The target was a CinA family protein.

Target sequence: MTRTQDLASRVGASARRSGLTVGTAESLTGGTVATALAAAPQASEWFQGSVVAYSPRVKQDVLGVTPGPVLTERCALEMARGAARLLEVDAAVSATGVGGPDPEEGEPPGTVWVAVVAPAGETCHRLALRGSPAEVVELAAEHALELLLGSLAVEDGFSEE

Starting minibinder: DDDDDDDALVHVLVYDADTGRAVRPYVTFYVSEGTVTLDLDPGDYLVAFVYDGEIYKARVRVR

A model of the two together, with the target as the first chain:
Amino acid sequence: MTRTQDLASRVGASARRSGLTVGTAESLTGGTVATALAAAPQASEWFQGSVVAYSPRVKQDVLGVTPGPVLTERCALEMARGAARLLEVDAAVSATGVGGPDPEEGEPPGTVWVAVVAPAGETCHRLALRGSPAEVVELAAEHALELLLGSLAVEDGFSEE
Amino acid sequence: DDDDDDDALVHVLVYDADTGRAVRPYVTFYVSEGTVTLDLDPGDYLVAFVYDGEIYKARVRVR
């Protein structure tokens, strides 16, 4: 079982215990978070779907992201909020970032913002990932799942200790 | 994980213990940094550390 498969399985277990539904909004990760969640046990009970909003236009038109820079806390939060609204889910995780090799928006390669919206509120973390563009994308997906799991663990009342 | 990356990340999630709501700050730090500083107003908090897929929880009072 890969790391993303293991994390996604844990997300599903937590979502089922708490009776919560889950969705995603992905940019640089290209759908890999959604793939892992969809493959998890009993995904049809808690996973509603995903939006891969790779371009700024899709972020704006589909997820309601405010026009402007996309490598920001605001964009990540708006992506997660948009996904939660569109997919009608209790919790949504988003990821937007730059894998490289070149900087974007003045941000170095490896800059990734991950937001989670959930019943207990919102979080948004800036990650400084290292590696090749492909490694950054893979790590971004793993950390998005970790952050989603962490947020769901609070909803679950910390029983997964 | 077969990767020899010794710069693993820890994510810090902070919740107000009285309301149960997520609050700032949003912090991620590398384990190699050793310590992290959270700028929190006085109050009671539930702090969750997410590391390598594991969640570690602590109640914290800030005076």
């Amino acid at each position: 079982m890969t790391r993303t498969q293991d994390l996604a399985s844990r997300v599903g277990a937590s979502a089922r215990r708490s009776g919560l539904t889950v969705g995603t909004a992905e940019s640089l990760t290209g759908g890999t978070v959604a793939t892992a969640l969809a493959a998890a046990p009993q995904a049809s009970e808690w996973f509603q779907g995903s939006v891969v909003a790779y371009s700024p236009r899709v972020k704006q038109d589909v997820l309601g992201v405010t026009p402007g820079p996309v490598l920001t806390e605001r964009c990540a939060l708006e992506m997660a909020r948009g996904a939660a609204r569109l997919l009608e889910v209790d919790a949504a995780v988003s990821a937007t970032g730059v894998g490289g090799p070149d900087p974007e928006e003045g941000e170095p390669p490896g800059t990734v913002w991950v937001a989670v919206v959930a019943p207990a509120g919102e979080t948004c973390h800036r990650l400084a990932l290292r590696g090749s563009p492909a490694e950054v994308v893979e790590l971004a997906a793993e950390h998005a799942l970790e952050l989603l799991l962490g947020s769901l663990a609070v909803e679950d009342g910390f029983s997964e200790e | 994980d077969d990767d020899d990356d010794d710069d693993a990340l820890v994510h810090v999630l902070v919740y107000d213990a009285d309301t149960g709501r997520a609050v700032r700050p949003y912090v991620t730090f590398y384990v190699s940094e050793g310590t992290v500083t959270l700028d929190l107003d006085p109050g009671d908090y539930l702090v969750a550390f997410v590391y390598d897929g594991e969640i570690y929880k602590a109640r914290v009072r800030v005076r």

All structures and binding outcomes here were computed, not measured.

The first variant was Val27Ser+Lys57Phe. In the binder, Val27 on strand 2 grazed target His125, while Lys57 on strand 4 lay against target Phe158 and formed a salt bridge with Glu161. The variant was predicted to associate far less readily than the start, which remained the working design. No reliable bound arrangement emerged. Losing the charge pair or the strand-favoring valine could have been responsible.

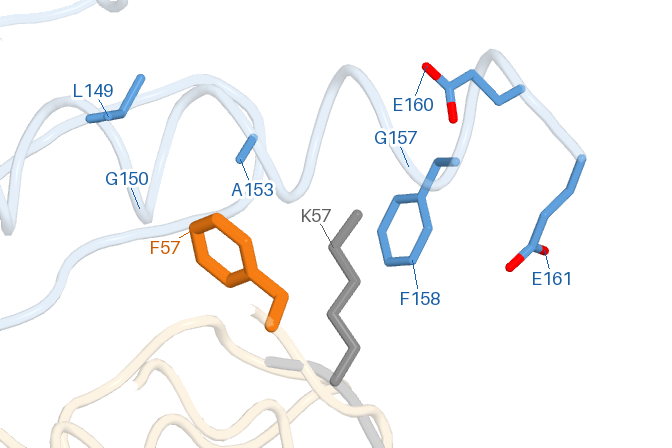
Lys57Phe near target Phe158 and Glu161, with the old side chain gray, the new one orange and target residues blue. Here and below, any dashes link polar atoms that lie close in one sampled model; only those that persist from model to model count as bonds in the text.

His11Trp replaced a strand 1 histidine that touched target Leu127 and Leu147 and hydrogen-bonded to His143. There was reason to expect much weaker binding. The binder could not be placed with confidence, suggesting that tryptophan was too bulky here or could not reproduce the hydrogen bond.

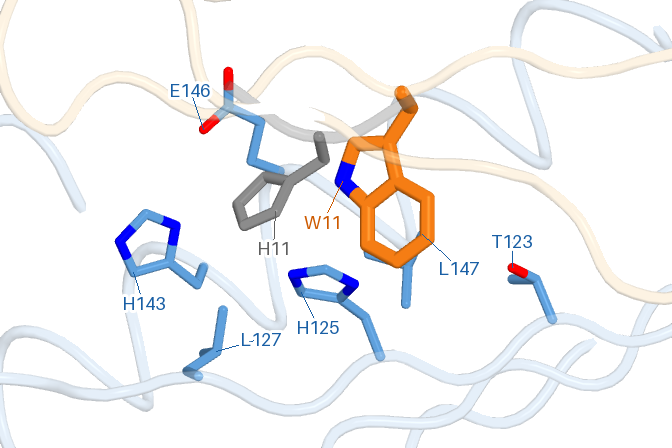
His11Trp among target Leu127, His143 and Leu147.

Tyr15Phe+Asp52Tyr altered a strand 1 ring resting on target Ala120 and Val154, and a loop aspartate paired with target Arg3. The computed consequence was that binding worsened. Phe15 kept those neighbors and added target Phe158, while Tyr52 met Arg3 without a salt bridge. Elsewhere, binder His11 gained a hydrogen bond to target Glu146, and binder Arg21 lost its packing against Ala120. The missing charge pair was a plausible, though unisolated, cause.

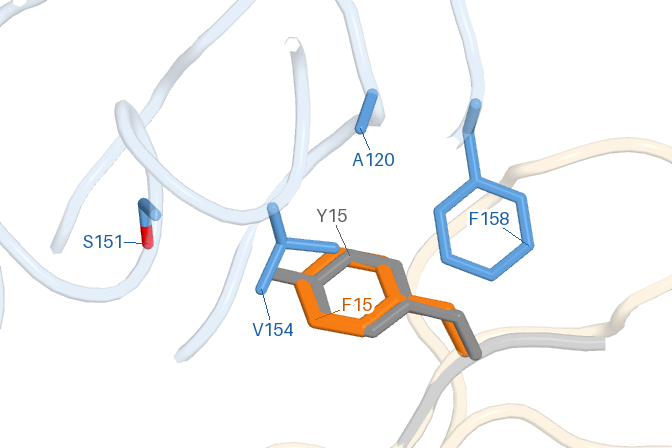
Tyr15Phe beside target Ala120, Val154 and Phe158.

In Leu13Tyr+Ala22His+Thr28Glu, the original strand 1 leucine touched target Thr123 and Gly150, the loop alanine shared a backbone hydrogen bond with target Ala120, and the strand 2 threonine met target Leu127. Modelled association was far poorer than for the working design. No dependable complex resulted, perhaps because the rings crowded the interface or the new charge faced a leucine.

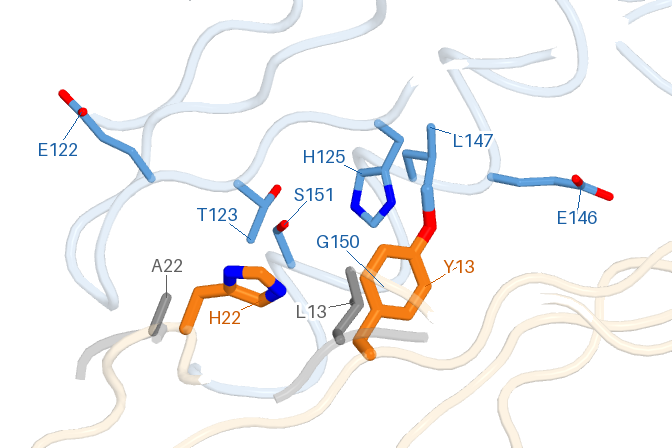
Leu13Tyr and Ala22His with target Glu122, Thr123 and Gly150.

Asp6Ala+Tyr26Trp changed two loop residues. Asp6 had no lasting partner, whereas Tyr26 lay along target Thr123, Cys124 and His125 and hydrogen-bonded to the backbone of Glu122. The pair was expected to strengthen binding and entered the working design. Ala6 stayed unengaged. Trp26 gave up the hydrogen bond but covered the same stretch and reached target Glu73 and Leu77. Its broader ring was the likelier contributor, although neither replacement was tried alone.

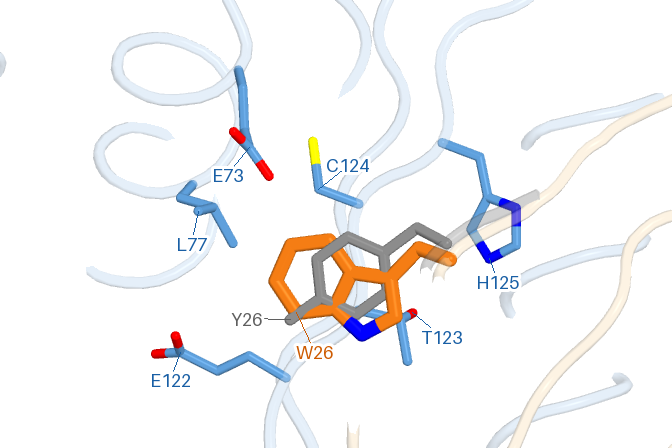
Tyr26Trp with target Glu73, Leu77 and Glu122 through His125.

Next came Arg21Ser+Val27Pro+Glu54Asp. Binder loop residue Arg21 hydrogen-bonded to the backbone of target Pro119 and leaned on Ala120. Val27 now made a backbone hydrogen bond to target His125, and Glu54 on strand 4 paired with target Arg10. In the prediction, binding worsened. Asp54 kept the salt bridge, but Ser21 and Pro27 only brushed the target. Serine's short reach and proline's lack of an amide hydrogen may explain the lost bonds.

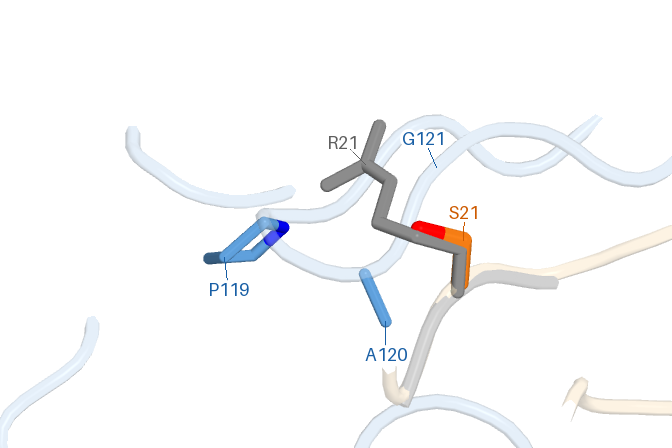
Arg21Ser beside target Pro119, Ala120 and Gly121.

Trp26Leu+Ala48Leu+Tyr51Asp replaced the tryptophan covering target Glu122 through His125 and two strand 3 residues: Ala48, just within reach of target Val154, and Tyr51, which had no regular partner. This variant was predicted to associate less readily than the working design. Leu26 retained only target Thr123 and His125, Leu48 settled against Val154, and Asp51 skimmed Glu146. Reduced coverage at position 26 may have outweighed the gains, which included binder Leu13 meeting target Ser151.

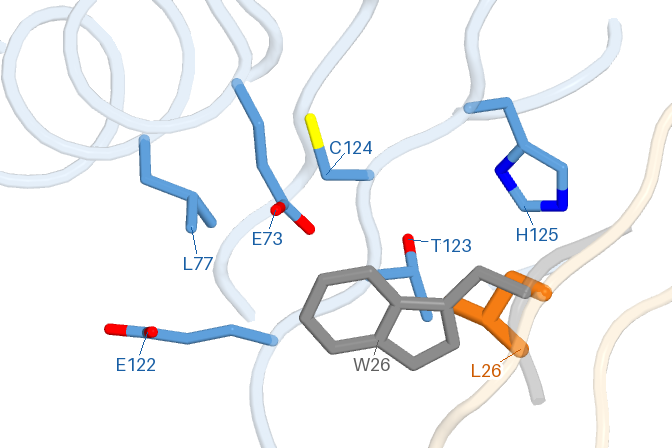
Trp26Leu with target Glu73, Leu77, Thr123 and His125.

Arg21Leu+Leu46Ser exchanged the arginine at target Pro119 and Ala120, and a strand 3 leucine lying against target Phe158. The calculation gave reason to expect far weaker binding. It yielded no trustworthy placement. Leucine's side chain cannot hydrogen-bond and serine offers little nonpolar surface, so either replacement could have removed an anchor.

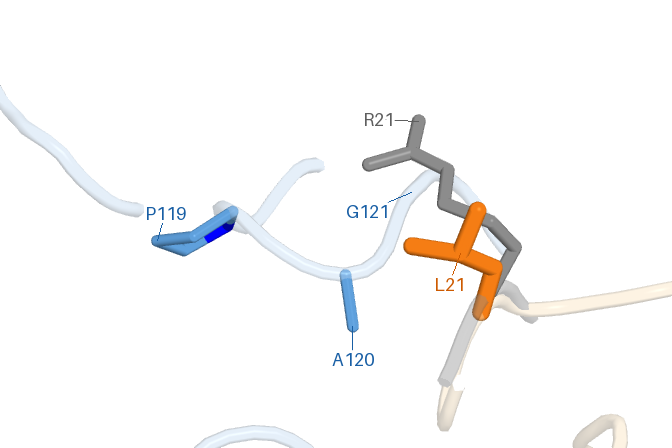
Arg21Leu, laid onto the earlier design's pose, near target Pro119, Ala120 and Gly121.

Asp7Glu+Leu9Ala+Gly53Asp involved a loop aspartate paired with target Arg130, a strand 1 leucine on target His143, and a loop glycine whose backbone hydrogen-bonded to target Arg10 and Glu146. Computed binding worsened sharply, and the bound geometry was uncertain. Aspartate may have distorted the glycine turn or repelled Glu146, though the other replacements could also have contributed.

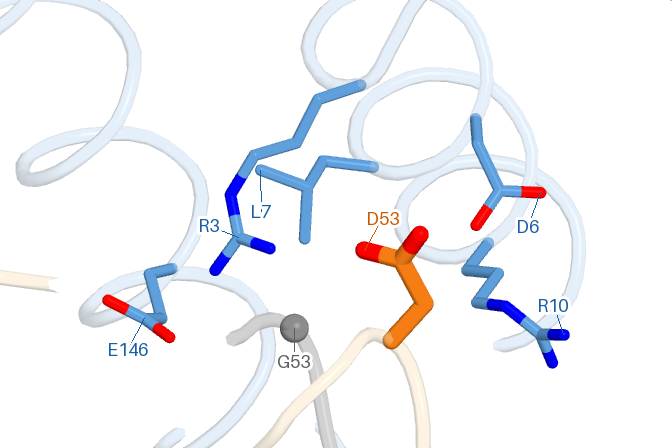
Gly53Asp near target Arg3, Arg10 and Glu146.

Tyr15Met put a flexible chain in place of the ring then touching target Ala120, Val154 and Phe158. The variant was predicted to associate far less readily. With no credible complex to inspect, it could only be inferred that this patch preferred a broad, rigid ring, consistent with phenylalanine having kept the contacts earlier.

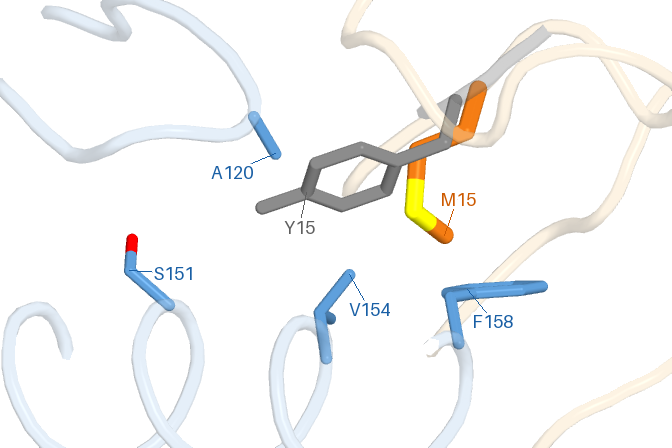
Tyr15Met with target Ala120, Val154 and Phe158.

Val12Thr+Leu13Ala changed neighbors on strand 1, where Val12 lightly touched target His125 and Leu13 sat against target Thr123 and Gly150. Weaker binding was expected. Thr12 made a backbone hydrogen bond to His125, but Ala13 scarcely reached the target, and binder Thr28 lost target Leu127. Trimming the leucine probably left the interface underfilled.

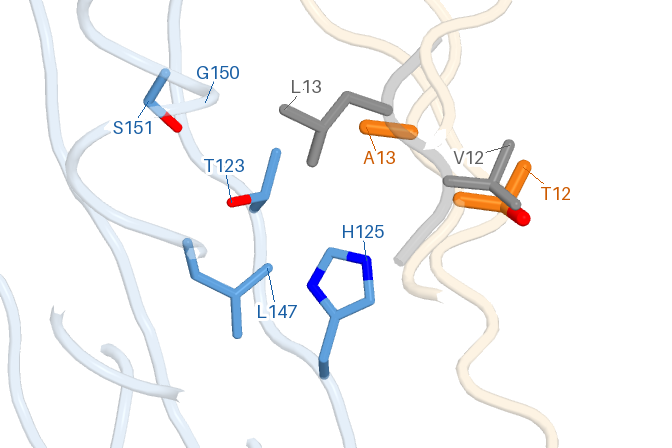
Leu13Ala and Val12Thr beside target Thr123, His125 and Gly150.

Tyr30Phe removed the hydroxyl from a strand 2 residue that hydrogen-bonded to the backbone of target Ala128 and rested on Arg130. Predicted binding held about level, and the working design kept tyrosine. Phe30 lay against Ala128, so the hydrogen bond seemed either dispensable or offset by packing.

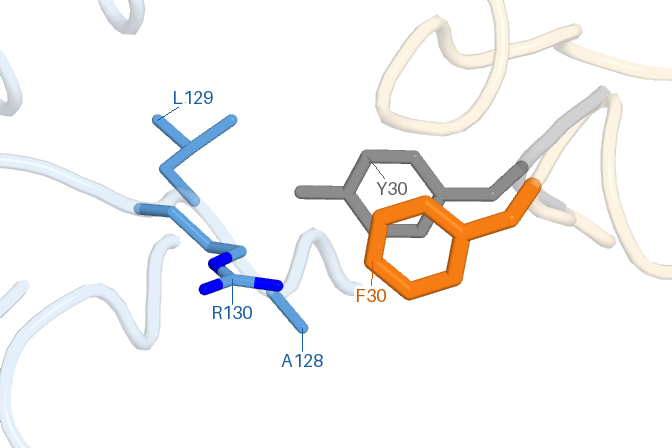
Tyr30Phe with target Ala128, Leu129 and Arg130.

Ala48Leu, now alone, enlarged the strand 3 alanine that grazed target Val154. The variant was predicted to associate more readily and became the working design. Leu48 made fuller contact with Val154, probably filling a nonpolar gap. This implied that the earlier loss with Leu48 came from Trp26Leu, Tyr51Asp or both.

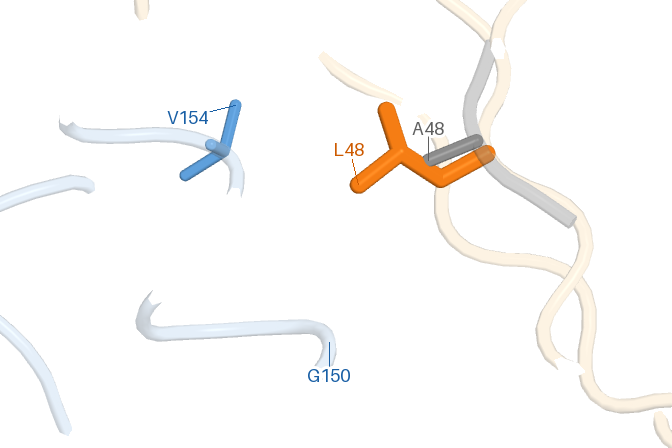
Ala48Leu near target Gly150 and Val154.

Asp16Tyr+Arg21Ile replaced a strand 1 aspartate at the fringe of target Phe158 and the arginine bonded to target Pro119. There was reason to expect much weaker binding. Tyr16 remained peripheral, while Ile21 lost the hydrogen bond and only skimmed target Ala120. As with serine and leucine, this pointed to a need for arginine's long hydrogen-bond donor, although other replacements accompanied it each time.

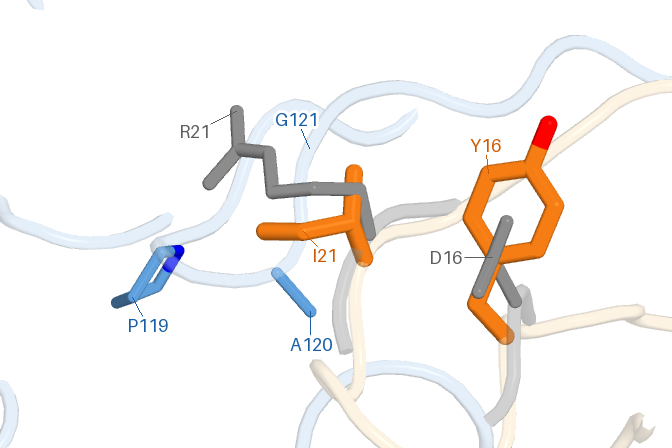
Arg21Ile and Asp16Tyr with target Pro119, Ala120 and Gly121.

Arg24Pro+Val31Ala+Lys57His changed a loop arginine paired with target Glu73, a loop valine without a steady partner, and the lysine that by then only brushed target Ala153 and Gly157. Modelled binding improved, and all three were carried forward. Pro24 and Ala31 made no lasting contact. Binder His57 and Leu48 now met target Phe158, and binder Leu13 regained target Thr123, while binder Tyr15 lost Phe158 and binder Trp26 lost target Glu73 and Leu77. Repacking around Phe158 may have helped, but these mixed changes did not single out a cause.

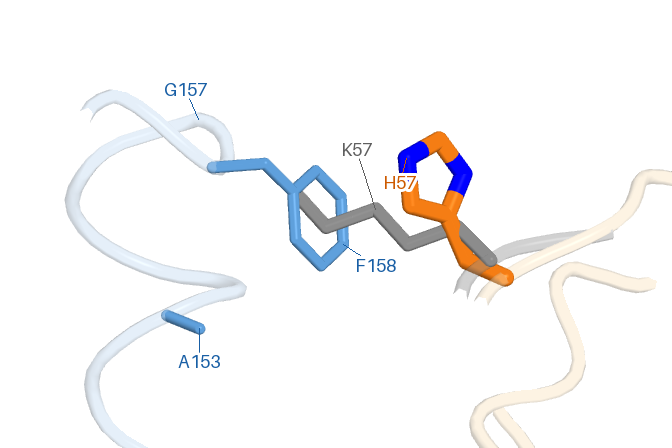
Lys57His beside target Ala153, Gly157 and Phe158.

Asp7Asn+Ser32Ala+Ala58Val neutralized the partner of target Arg130 and changed a loop serine and a strand 4 alanine, neither in regular contact with the target. The variant was predicted to associate about as readily as the working design and was not adopted. Binder Asn7 and Tyr30 both hydrogen-bonded to Arg130, possibly compensating for the salt bridge, while Ala32 and Val58 stayed unengaged.

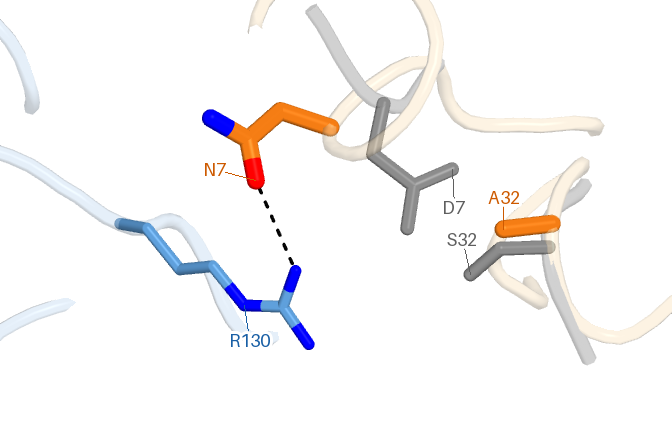
Asp7Asn and Ser32Ala with target Arg130.

The best design overall was Asp6Ala+Arg24Pro+Tyr26Trp+Val31Ala+Ala48Leu+Lys57His. It had a confidently modelled interface and was predicted to bind far better than the start.

Final sequence: DDDDDADALVHVLVYDADTGRAVPPWVTFYASEGTVTLDLDPGDYLVLFVYDGEIYHARVRVR

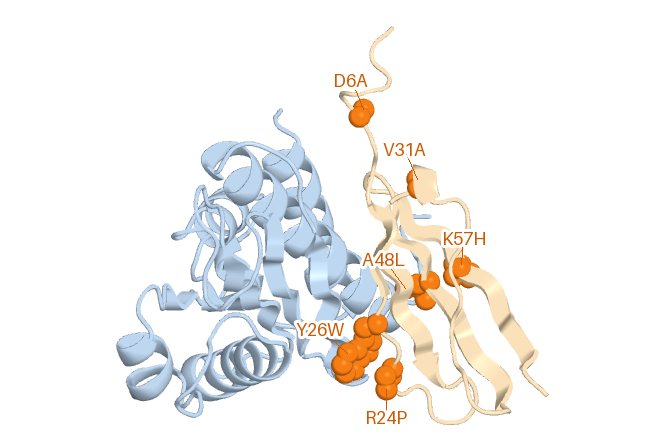
The final complex, with the target pale blue, the binder pale orange and side chains that differ from the start as orange spheres.

The predictions favored a binder that covered the target's Glu122 to Ala128 strand and its His143 to Phe158 stretch with well-fitted side chains. On binder strand 1, that meant a compact, hydrogen-bonding histidine at 11, a leucine-sized group at 13 and an aromatic ring at 15. A broad tryptophan at 26 suited the target strand, while leucines at 46 and 48, joined by His57, suited the nonpolar patch of target Val154 and Phe158. Among the gains, only Leu48 was shown to help by itself.

Around this core, the predictions favored keeping binder Arg21 against the target's Pro119 loop, Asp52 opposite target Arg3, and Gly53 in its turn, although that evidence came from combined replacements. The hydroxyl of binder Tyr30 and the salt bridges from positions 7 and 24 appeared negotiable. The changes to avoid were added bulk at 11 and a flexible chain at 15, and probably also smaller side chains at 13, 21 or 26 and the loss of valine at 27.